The target is an antibiotic biosynthesis monooxygenase from Leucothrix, possibly a single domain of it.

Target sequence: MLIVEFEIKPDYADQFATLVQAQADNSLKLEPDCHFFMVERREDANNKFVLSEVYTHAKAFQEHLASAHFLDFDNNIADWVIEKNVRSIE

Starting nanobody binder, numbered sequentially along the chain: QVQLQESGGGLVQAGGSLRLSCAASGIDFSDYFLAWYRQTPGKQRERIAIITDDGKDNYVDSVKGRFTISRDDAKNTMYLQMNSLIPEDTAVYYCNLEPWEGSRLTEFWGRGTQVTVSS

Here is the predicted structure of the unmutated complex.
Amino acid sequence: MLIVEFEIKPDYADQFATLVQAQADNSLKLEPDCHFFMVERREDANNKFVLSEVYTHAKAFQEHLASAHFLDFDNNIADWVIEKNVRSIE
Amino acid sequence: QVQLQESGGGLVQAGGSLRLSCAASGIDFSDYFLAWYRQTPGKQRERIAIITDDGKDNYVDSVKGRFTISRDDAKNTMYLQMNSLIPEDTAVYYCNLEPWEGSRLTEFWGRGTQVTVSS
């Protein structure tokens, strides 16, 4: 399982919430190797988001990052991101 | 020592074409995903095209249908064919060797090549 944590500029947090949910939906619809994708907005900080993602293997996650829908998403949100962390848990 | 050398940049009229090349030495890039980025002054570097190690290519909407990324692993070289160029394509173009998560691979960048599209 991968955990992706975002801290977003507060002025853009609501827009990010919409776009990241669309990204989650697109990954589940378009990527055969994406098995789980859940977006959680933090209760203690509404500009912080936690994504829980499950892929078949590490290369499948890299293929997700190379997908057309991710490239467009990533470019759209790039200026809004204060911090992004990716970590795996068993 | 790993080196990436871009070539093929320059000045071209709107509507024209250019072919960028990126040759790698000191590393075998056959296991890498390969990407082209571009950057205009004052903006963040933008990934515009990517090709996987098994040859699947993807593009941002702004270049889709006009640009084509390709790879020749035997020559350790990747390419970007740029057709129907517009002034908005003016940028420094960078090649990138992108590792995937959990691999032992390291990310590498080229030095960049200027593309200028005149009206």
């Amino acid at each position: 399982m991968l955990i992706v944590e975002f801290e977003i500029k507060p002025d853009y947090a609501d827009q990010f919430a919409t776009l990241v949910q669309a990204q989650a939906d697109n990954s589940l619809k378009l990527e055969p190797d994406c098995h789980f994708f859940m977006v959680e907005r933090r209760e203690d900080a509404n500009n912080k988001f936690v994504l829980s993602e499950v892929y078949t293997h590490a290369k499948a996650f890299q293929e997700h990052l190379a997908s057309a829908h991710f490239l467009d998403f990533d470019n759209n949100i790039a200026d809004w991101v204060i911090e992004k962390n990716v970590r795996s848990i068993e | 020592q790993v080196q990436l050398q871009e070539s093929g940049g320059g000045l071209v009229q709107a509507g024209g074409s250019l072919r960028l090349s990126c040759a790698a030495s000191g590393i075998d890039f056959s296991d890498y995903f390969l990407a082209w980025y571009r950057q205009t002054p004052g903006k963040q570097r933008e990934r515009i095209a990517i090709i996987t190690d098994d040859g699947k290519d993807n593009y941002v909407d702004s270049v889709k249908g006009r640009f084509t990324i390709s790879r020749d692993d035997a020559k350790n070289t990747m390419y970007l064919q740029m057709n129907s160029l517009i002034p908005e394509d003016t940028a420094v173009y960078y090649c990138n060797l992108e590792p995937w998560e959990g691999s032992r691979l390291t990310e590498f960048w080229g030095r960049g090549t200027q593309v200028t599209v005149s009206s």

All structures and changes in binding described here are computed predictions, not measurements.

## Variant 1

What happens when the binder's Tyr32, in CDR1, becomes Ala?

Result: The mutation is predicted to weaken binding relative to the starting design. Tyr32 has no steady target contact, so contacts do not explain why the variant lacks a reliable pose. The starting design remains the current lead.

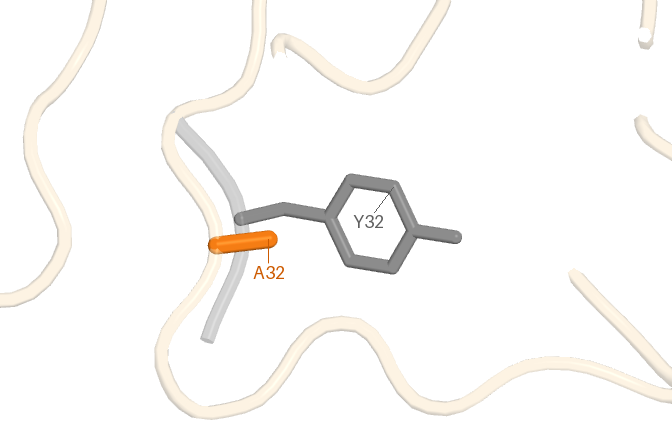
Tyr32 to Ala, with the old side chain gray and the new one orange; target residues, blue elsewhere, are too distant to appear. Throughout, dashed lines are the polar contacts of just the one model drawn; the discussion ignores those that don't recur across predictions.

## Variant 2

What about Phe33 to Met in CDR1 with Ile50 to Arg in CDR2?

Result: Weaker binding is predicted. In the current lead, Phe33 rests against the target's Lys59, Gln62, Glu63 and Ala66, and Ile50 also meets Ala66. The variant's placement is uncertain. A long, charged Arg may suit that small nonpolar spot poorly, though either mutation could be responsible.

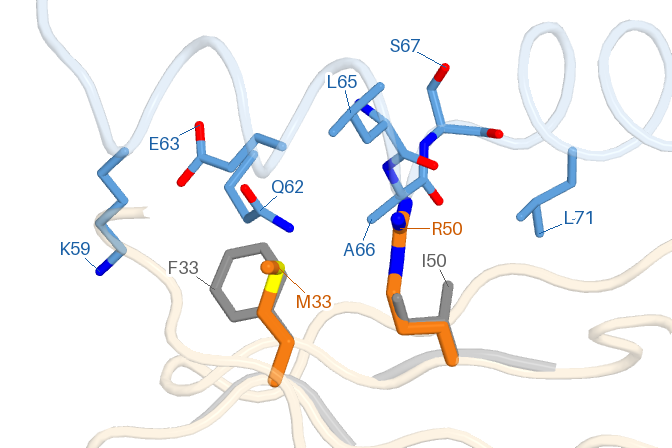
Phe33 to Met and Ile50 to Arg, overlaid on the earlier pose near target Lys59, Gln62, Glu63 and Ala66.

## Variant 3

How does Gly102 to Asn, in CDR3, fare?

Result: It is expected to weaken binding. Gly102 makes no lasting contact with the target, and the Asn version cannot be placed with confidence, leaving the cause unclear.

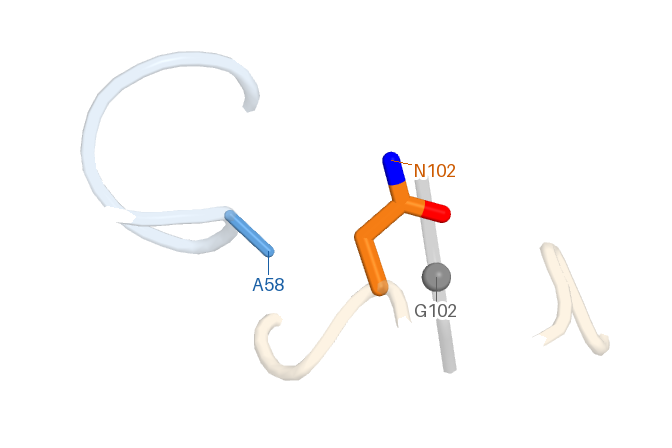
Gly102 to Asn near target Ala58.

## Variant 4

What follows from Ile50 to Leu in CDR2?

Result: Predicted binding weakens. Ile50 lies against the target's Ala66, while the Leu variant finds no dependable pose. The two side chains are equally large but branch differently, so shape probably matters.

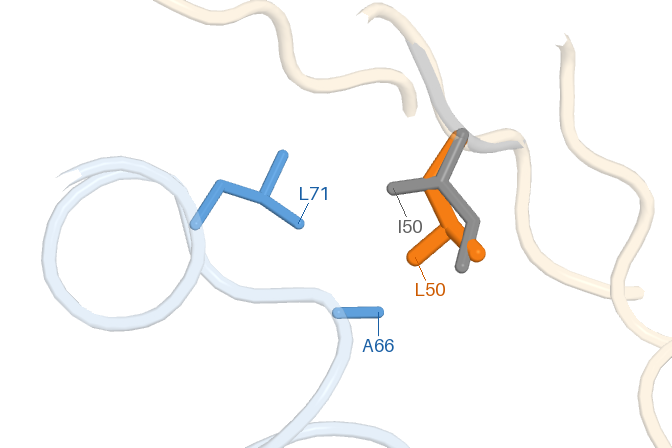
Ile50 to Leu, overlaid on the earlier pose beside target Ala66 and Leu71.

## Variant 5

What if Tyr32 to Ala in CDR1 is paired with Ser103 to Gly in CDR3?

Result: The pair is predicted to strengthen binding greatly, and this becomes the current lead. Neither old residue has a steady target contact. Now Ala32 grazes the target's Gln62, and Gly103 forms a backbone-to-backbone hydrogen bond with the target's strand residue Ser88.

The pose shifts as well. The binder's Asp31 backbone gains a hydrogen bond to target Gln62, and its Gln44 gains one to the backbone of target Asn75. Binder Phe33 trades target Lys59 and Glu63 for Leu65, and binder Asn58 leaves target Ser67. Glycine's flexibility may let CDR3 settle along the strand, but Gly103 is never tried without Ala32.

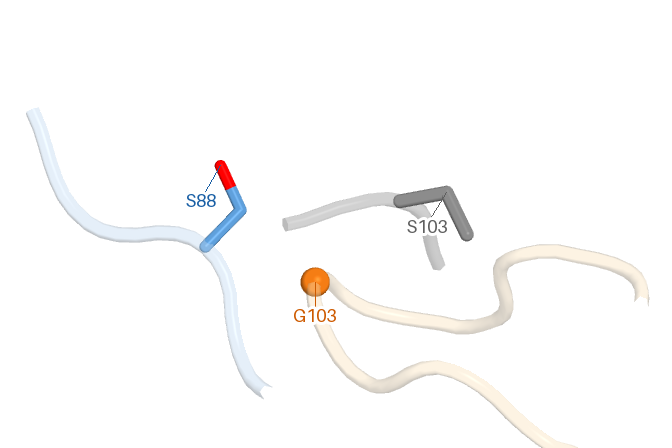
Ser103 to Gly beside target Ser88, with the old binder laid onto the new pose.

## Variant 6

How do Phe33 to Lys in CDR1 and Arg104 to Lys in CDR3 fare together?

Result: Much weaker binding is predicted. Phe33 sits against the target's Gln62, Leu65 and Ala66. Arg104 hydrogen-bonds to target Asn85 and lies along target Arg87 despite their like charges. No reliable pose emerges for the variant. A charge on the largely nonpolar patch or the loss of Arg's broad, hydrogen-bonding tip could each be costly.

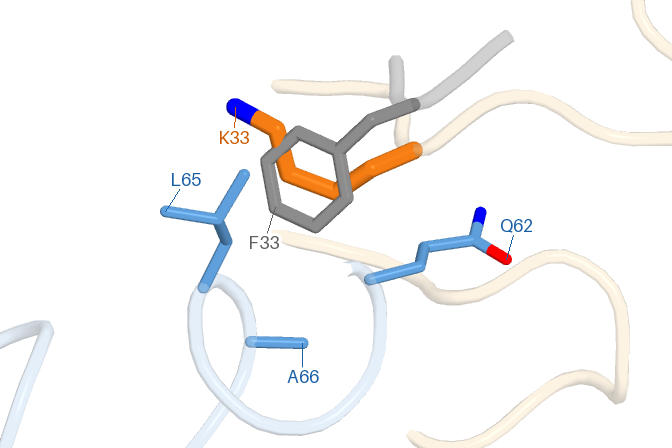
Phe33 to Lys near target Gln62, Leu65 and Ala66.

## Variant 7

What comes of Phe33 to Tyr in CDR1 with Asp54 to Ser in CDR2?

Result: These are predicted to weaken binding sharply, leaving the pose uncertain. Tyr adds a hydroxyl near the target's Leu65 and Ala66, where it may fit poorly. Ser removes Asp54's salt bridge with target Lys59, but also its like-charge approach to target Glu63. The effects cannot be separated here.

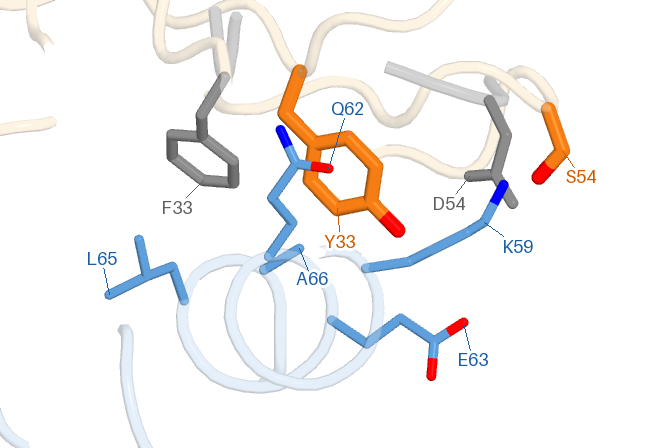
Phe33 to Tyr and Asp54 to Ser near target Lys59, Gln62, Glu63, Leu65 and Ala66.

## Variant 8

What does Lys56 to Gln, in CDR2, do?

Result: Computed binding weakens greatly, and the variant has no trustworthy placement. Lys56 only brushes the target's Glu63. Its positive charge may offset the repulsion between Glu63 and the binder's Asp54, although so light a contact hardly explains so large a drop.

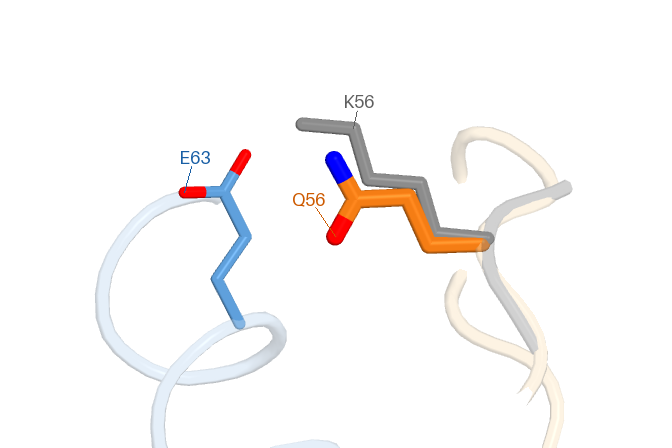
Lys56 to Gln, overlaid on the earlier pose near target Glu63.

## Variant 9

What if Phe33 to Tyr in CDR1 comes with Glu98 to Ile in CDR3?

Result: The prediction is for much weaker binding, without a settled pose. Glu98 just reaches the target's Leu65, part of the patch Phe33 covers. Both Tyr33 variants fare badly, which casts suspicion on the hydroxyl without isolating it.

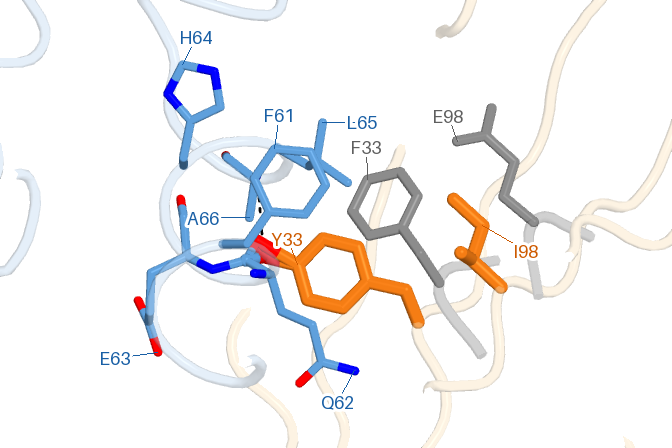
Phe33 to Tyr and Glu98 to Ile near target Phe61, Gln62, Leu65 and Ala66.

## Variant 10

How does Ile50 to Leu, in CDR2, behave in the current lead?

Result: It is predicted to weaken binding greatly. Ile50 still meets the target's Ala66, and the Leu version again cannot be positioned reliably. A loss in two backgrounds suggests this site prefers branching close to the backbone.

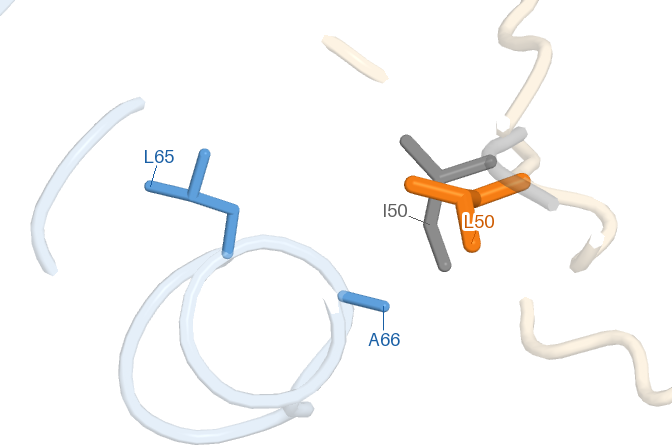
Ile50 to Leu beside target Leu65 and Ala66.

## Variant 11

What about Asp31 to Leu in CDR1 with Trp100 to Asn in CDR3?

Result: A large loss of binding is predicted, and the pose is unresolved. Asp31 bonds to the target's Gln62 through its backbone, which Leu could in principle also do. Trp100 spans the target's Leu2, Phe61, Val86, Arg87 and Ser88. Small, polar Asn cannot cover that surface, making it the likelier cause, though it is not tested alone.

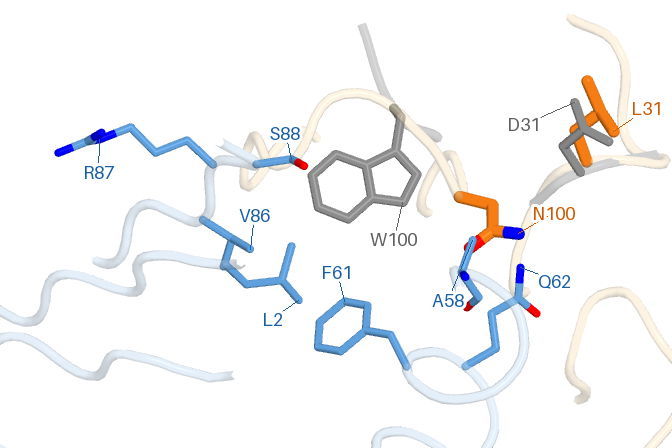
Trp100 to Asn and Asp31 to Leu, overlaid on the earlier pose near target Leu2, Phe61, Gln62 and Val86 to Ser88.

## Variant 12

What follows from Asp54 to Arg in CDR2 with Gly103 to Ser in CDR3?

Result: Binding is expected to weaken greatly, with no clear pose. Arg puts a positive charge where Asp54 pairs with the target's Lys59. Ser restores a side chain where Gly103 bonds to the backbone of target Ser88. Either could disturb the interface.

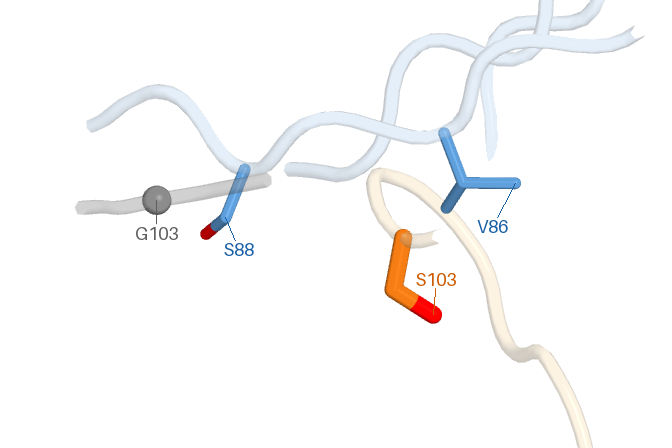
Gly103 to Ser, overlaid on the earlier pose near target Val86 and Ser88.

## Variant 13

What happens with Tyr59 to Phe in the binder's CDR2?

Result: Predicted binding is about the same, so the current lead keeps Tyr. Both rings only skim the target's Leu71, and the hydroxyl appears to contribute little.

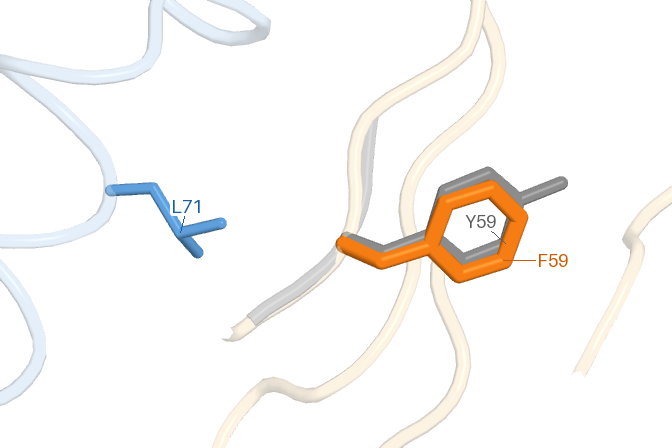
Binder Tyr59 to Phe near target Leu71.

## Variant 14

How does Phe33 to Leu, in CDR1, fare?

Result: The mutation is predicted to strengthen binding and is carried into the current lead. Leu33 keeps contact with the target's Gln62 and Leu65 but gives up Ala66. Meanwhile, binder Lys56 now lies against target Glu63, and binder Asn58 against target Ala68. A smaller nonpolar side chain may let CDR2 sit more snugly on the target's helical surface.

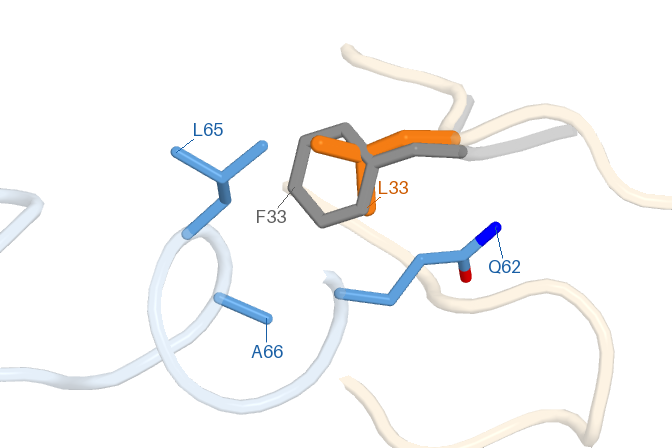
Phe33 to Leu beside target Gln62, Leu65 and Ala66.

## Variant 15

What does Asp54 to Gly, in CDR2, do?

Result: Predicted binding is essentially unchanged, and Asp stays. Gly makes no steady target contact, losing both the salt bridge with target Lys59 and the repulsion from target Glu63. The binder's Lys56 also loses its packing and salt bridge with Glu63. The losses and the relief may roughly cancel.

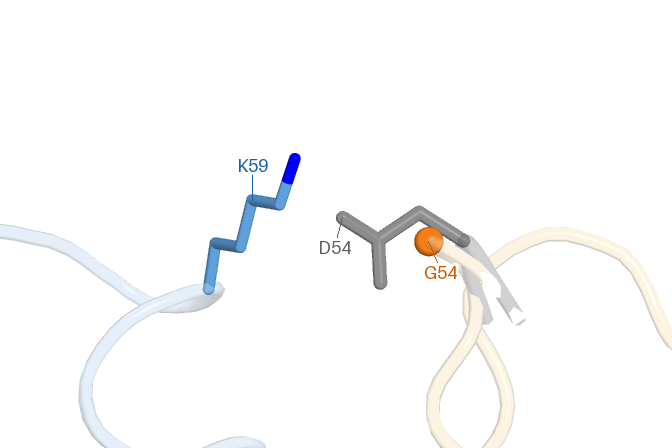
Asp54 to Gly near target Lys59.

## Variant 16

What comes of binder Tyr59 to Asn in CDR2 with Leu105 to Val in CDR3?

Result: The pair is predicted to weaken binding greatly, and the pose is in doubt. Tyr59 merely brushes the target's Leu71, whereas Leu105 both packs against target Val86 and hydrogen-bonds to it, backbone to backbone. The shorter Val may fit less well, but losing the ring at 59 could also matter.

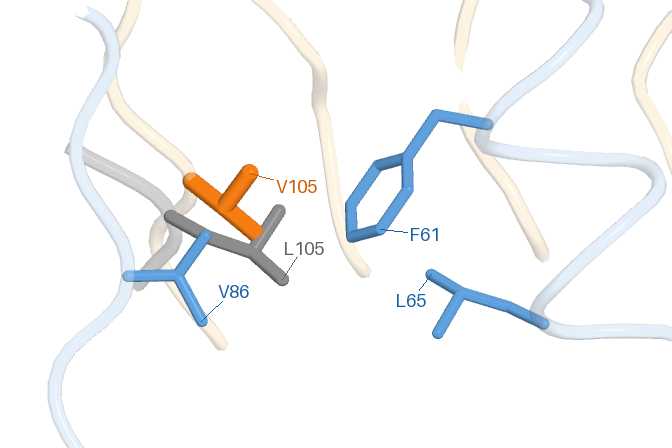
Leu105 to Val near target Phe61, Leu65 and Val86.

## Variant 17

What about Asp54 to Met in CDR2 with Leu105 to Glu in CDR3?

Result: Far weaker binding is predicted, with no convincing pose. Met forfeits the salt bridge with target Lys59, a loss tolerated with Gly. That points tentatively to Glu105, which would bring a charge against the target's nonpolar Val86, though Met's bulk may contribute.

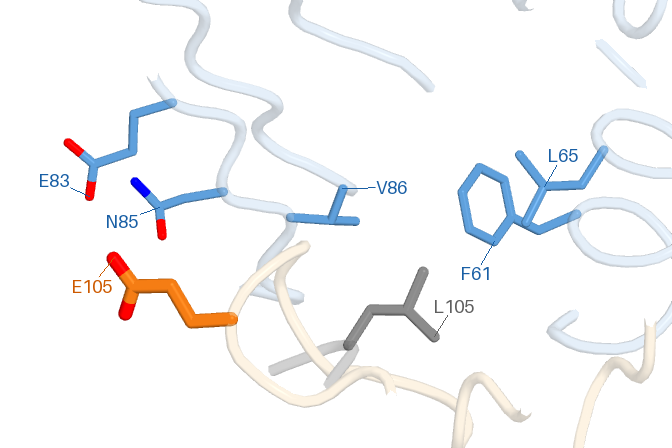
Leu105 to Glu, overlaid on the earlier pose near target Phe61, Leu65 and Val86.

## Variant 18

How do Ile50 to Val in CDR2 and Gly102 to Asp in CDR3 fare together?

Result: They are predicted to strengthen binding, and both join the current lead. Val50 retains Ile's contact with the target's Ala66 and adds target Leu71. Position 102 has no steady target contact before or after. Val keeps Ile's branching in a smaller side chain, which may improve the fit, but neither mutation can take sole credit.

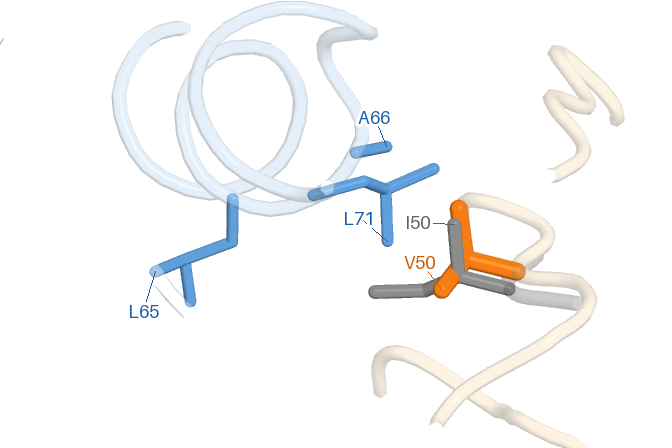
Ile50 to Val beside target Leu65, Ala66 and Leu71.

## What the predictions favor

Variant 18 is the best design overall, with a confidently modelled interface and much stronger predicted binding than the start. It carries Tyr32 to Ala, Phe33 to Leu, Ile50 to Val, Gly102 to Asp and Ser103 to Gly.

Final sequence: QVQLQESGGGLVQAGGSLRLSCAASGIDFSDALLAWYRQTPGKQRERIAVITDDGKDNYVDSVKGRFTISRDDAKNTMYLQMNSLIPEDTAVYYCNLEPWEDGRLTEFWGRGTQVTVSS

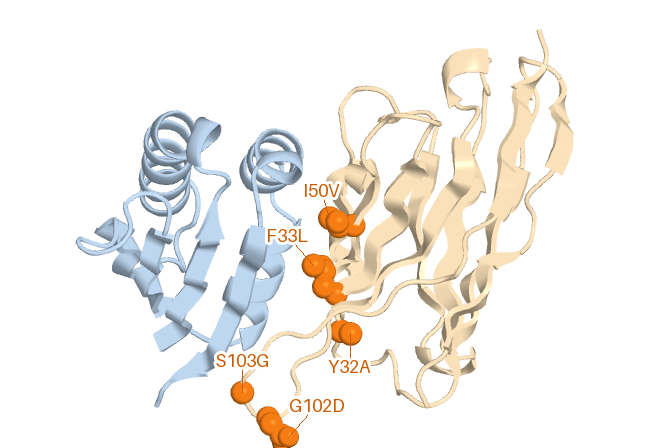
The final complex, with the target pale blue, the binder pale orange and the side chains that differ from the start as orange spheres.

On the target's helical surface, the predictions favor modest nonpolar side chains on the binder: Leu33 against Gln62 and Leu65, and Val50 against Ala66 and Leu71. Polar contacts surround them. Binder Asp53 pairs with target Lys59, binder Lys56 with target Glu63, and binder Asn58 hydrogen-bonds to the backbone of target Ala66.

Along the target's strand, they favor a CDR3 that pairs backbone to backbone, with flexible Gly103 at Ser88 and nonpolar Leu105 at Val86. The binder's large aromatic Trp100 covers target Leu2, Phe61, Arg87 and Ser88.

The clearest binder mutations to avoid are Ile50 to Leu and Lys56 to Gln, each predicted to weaken binding alone. Evidence from paired mutations also cautions against Met, Lys or Tyr at 33, a small polar residue at 100, Ser at 103, and a shorter or charged residue at 105.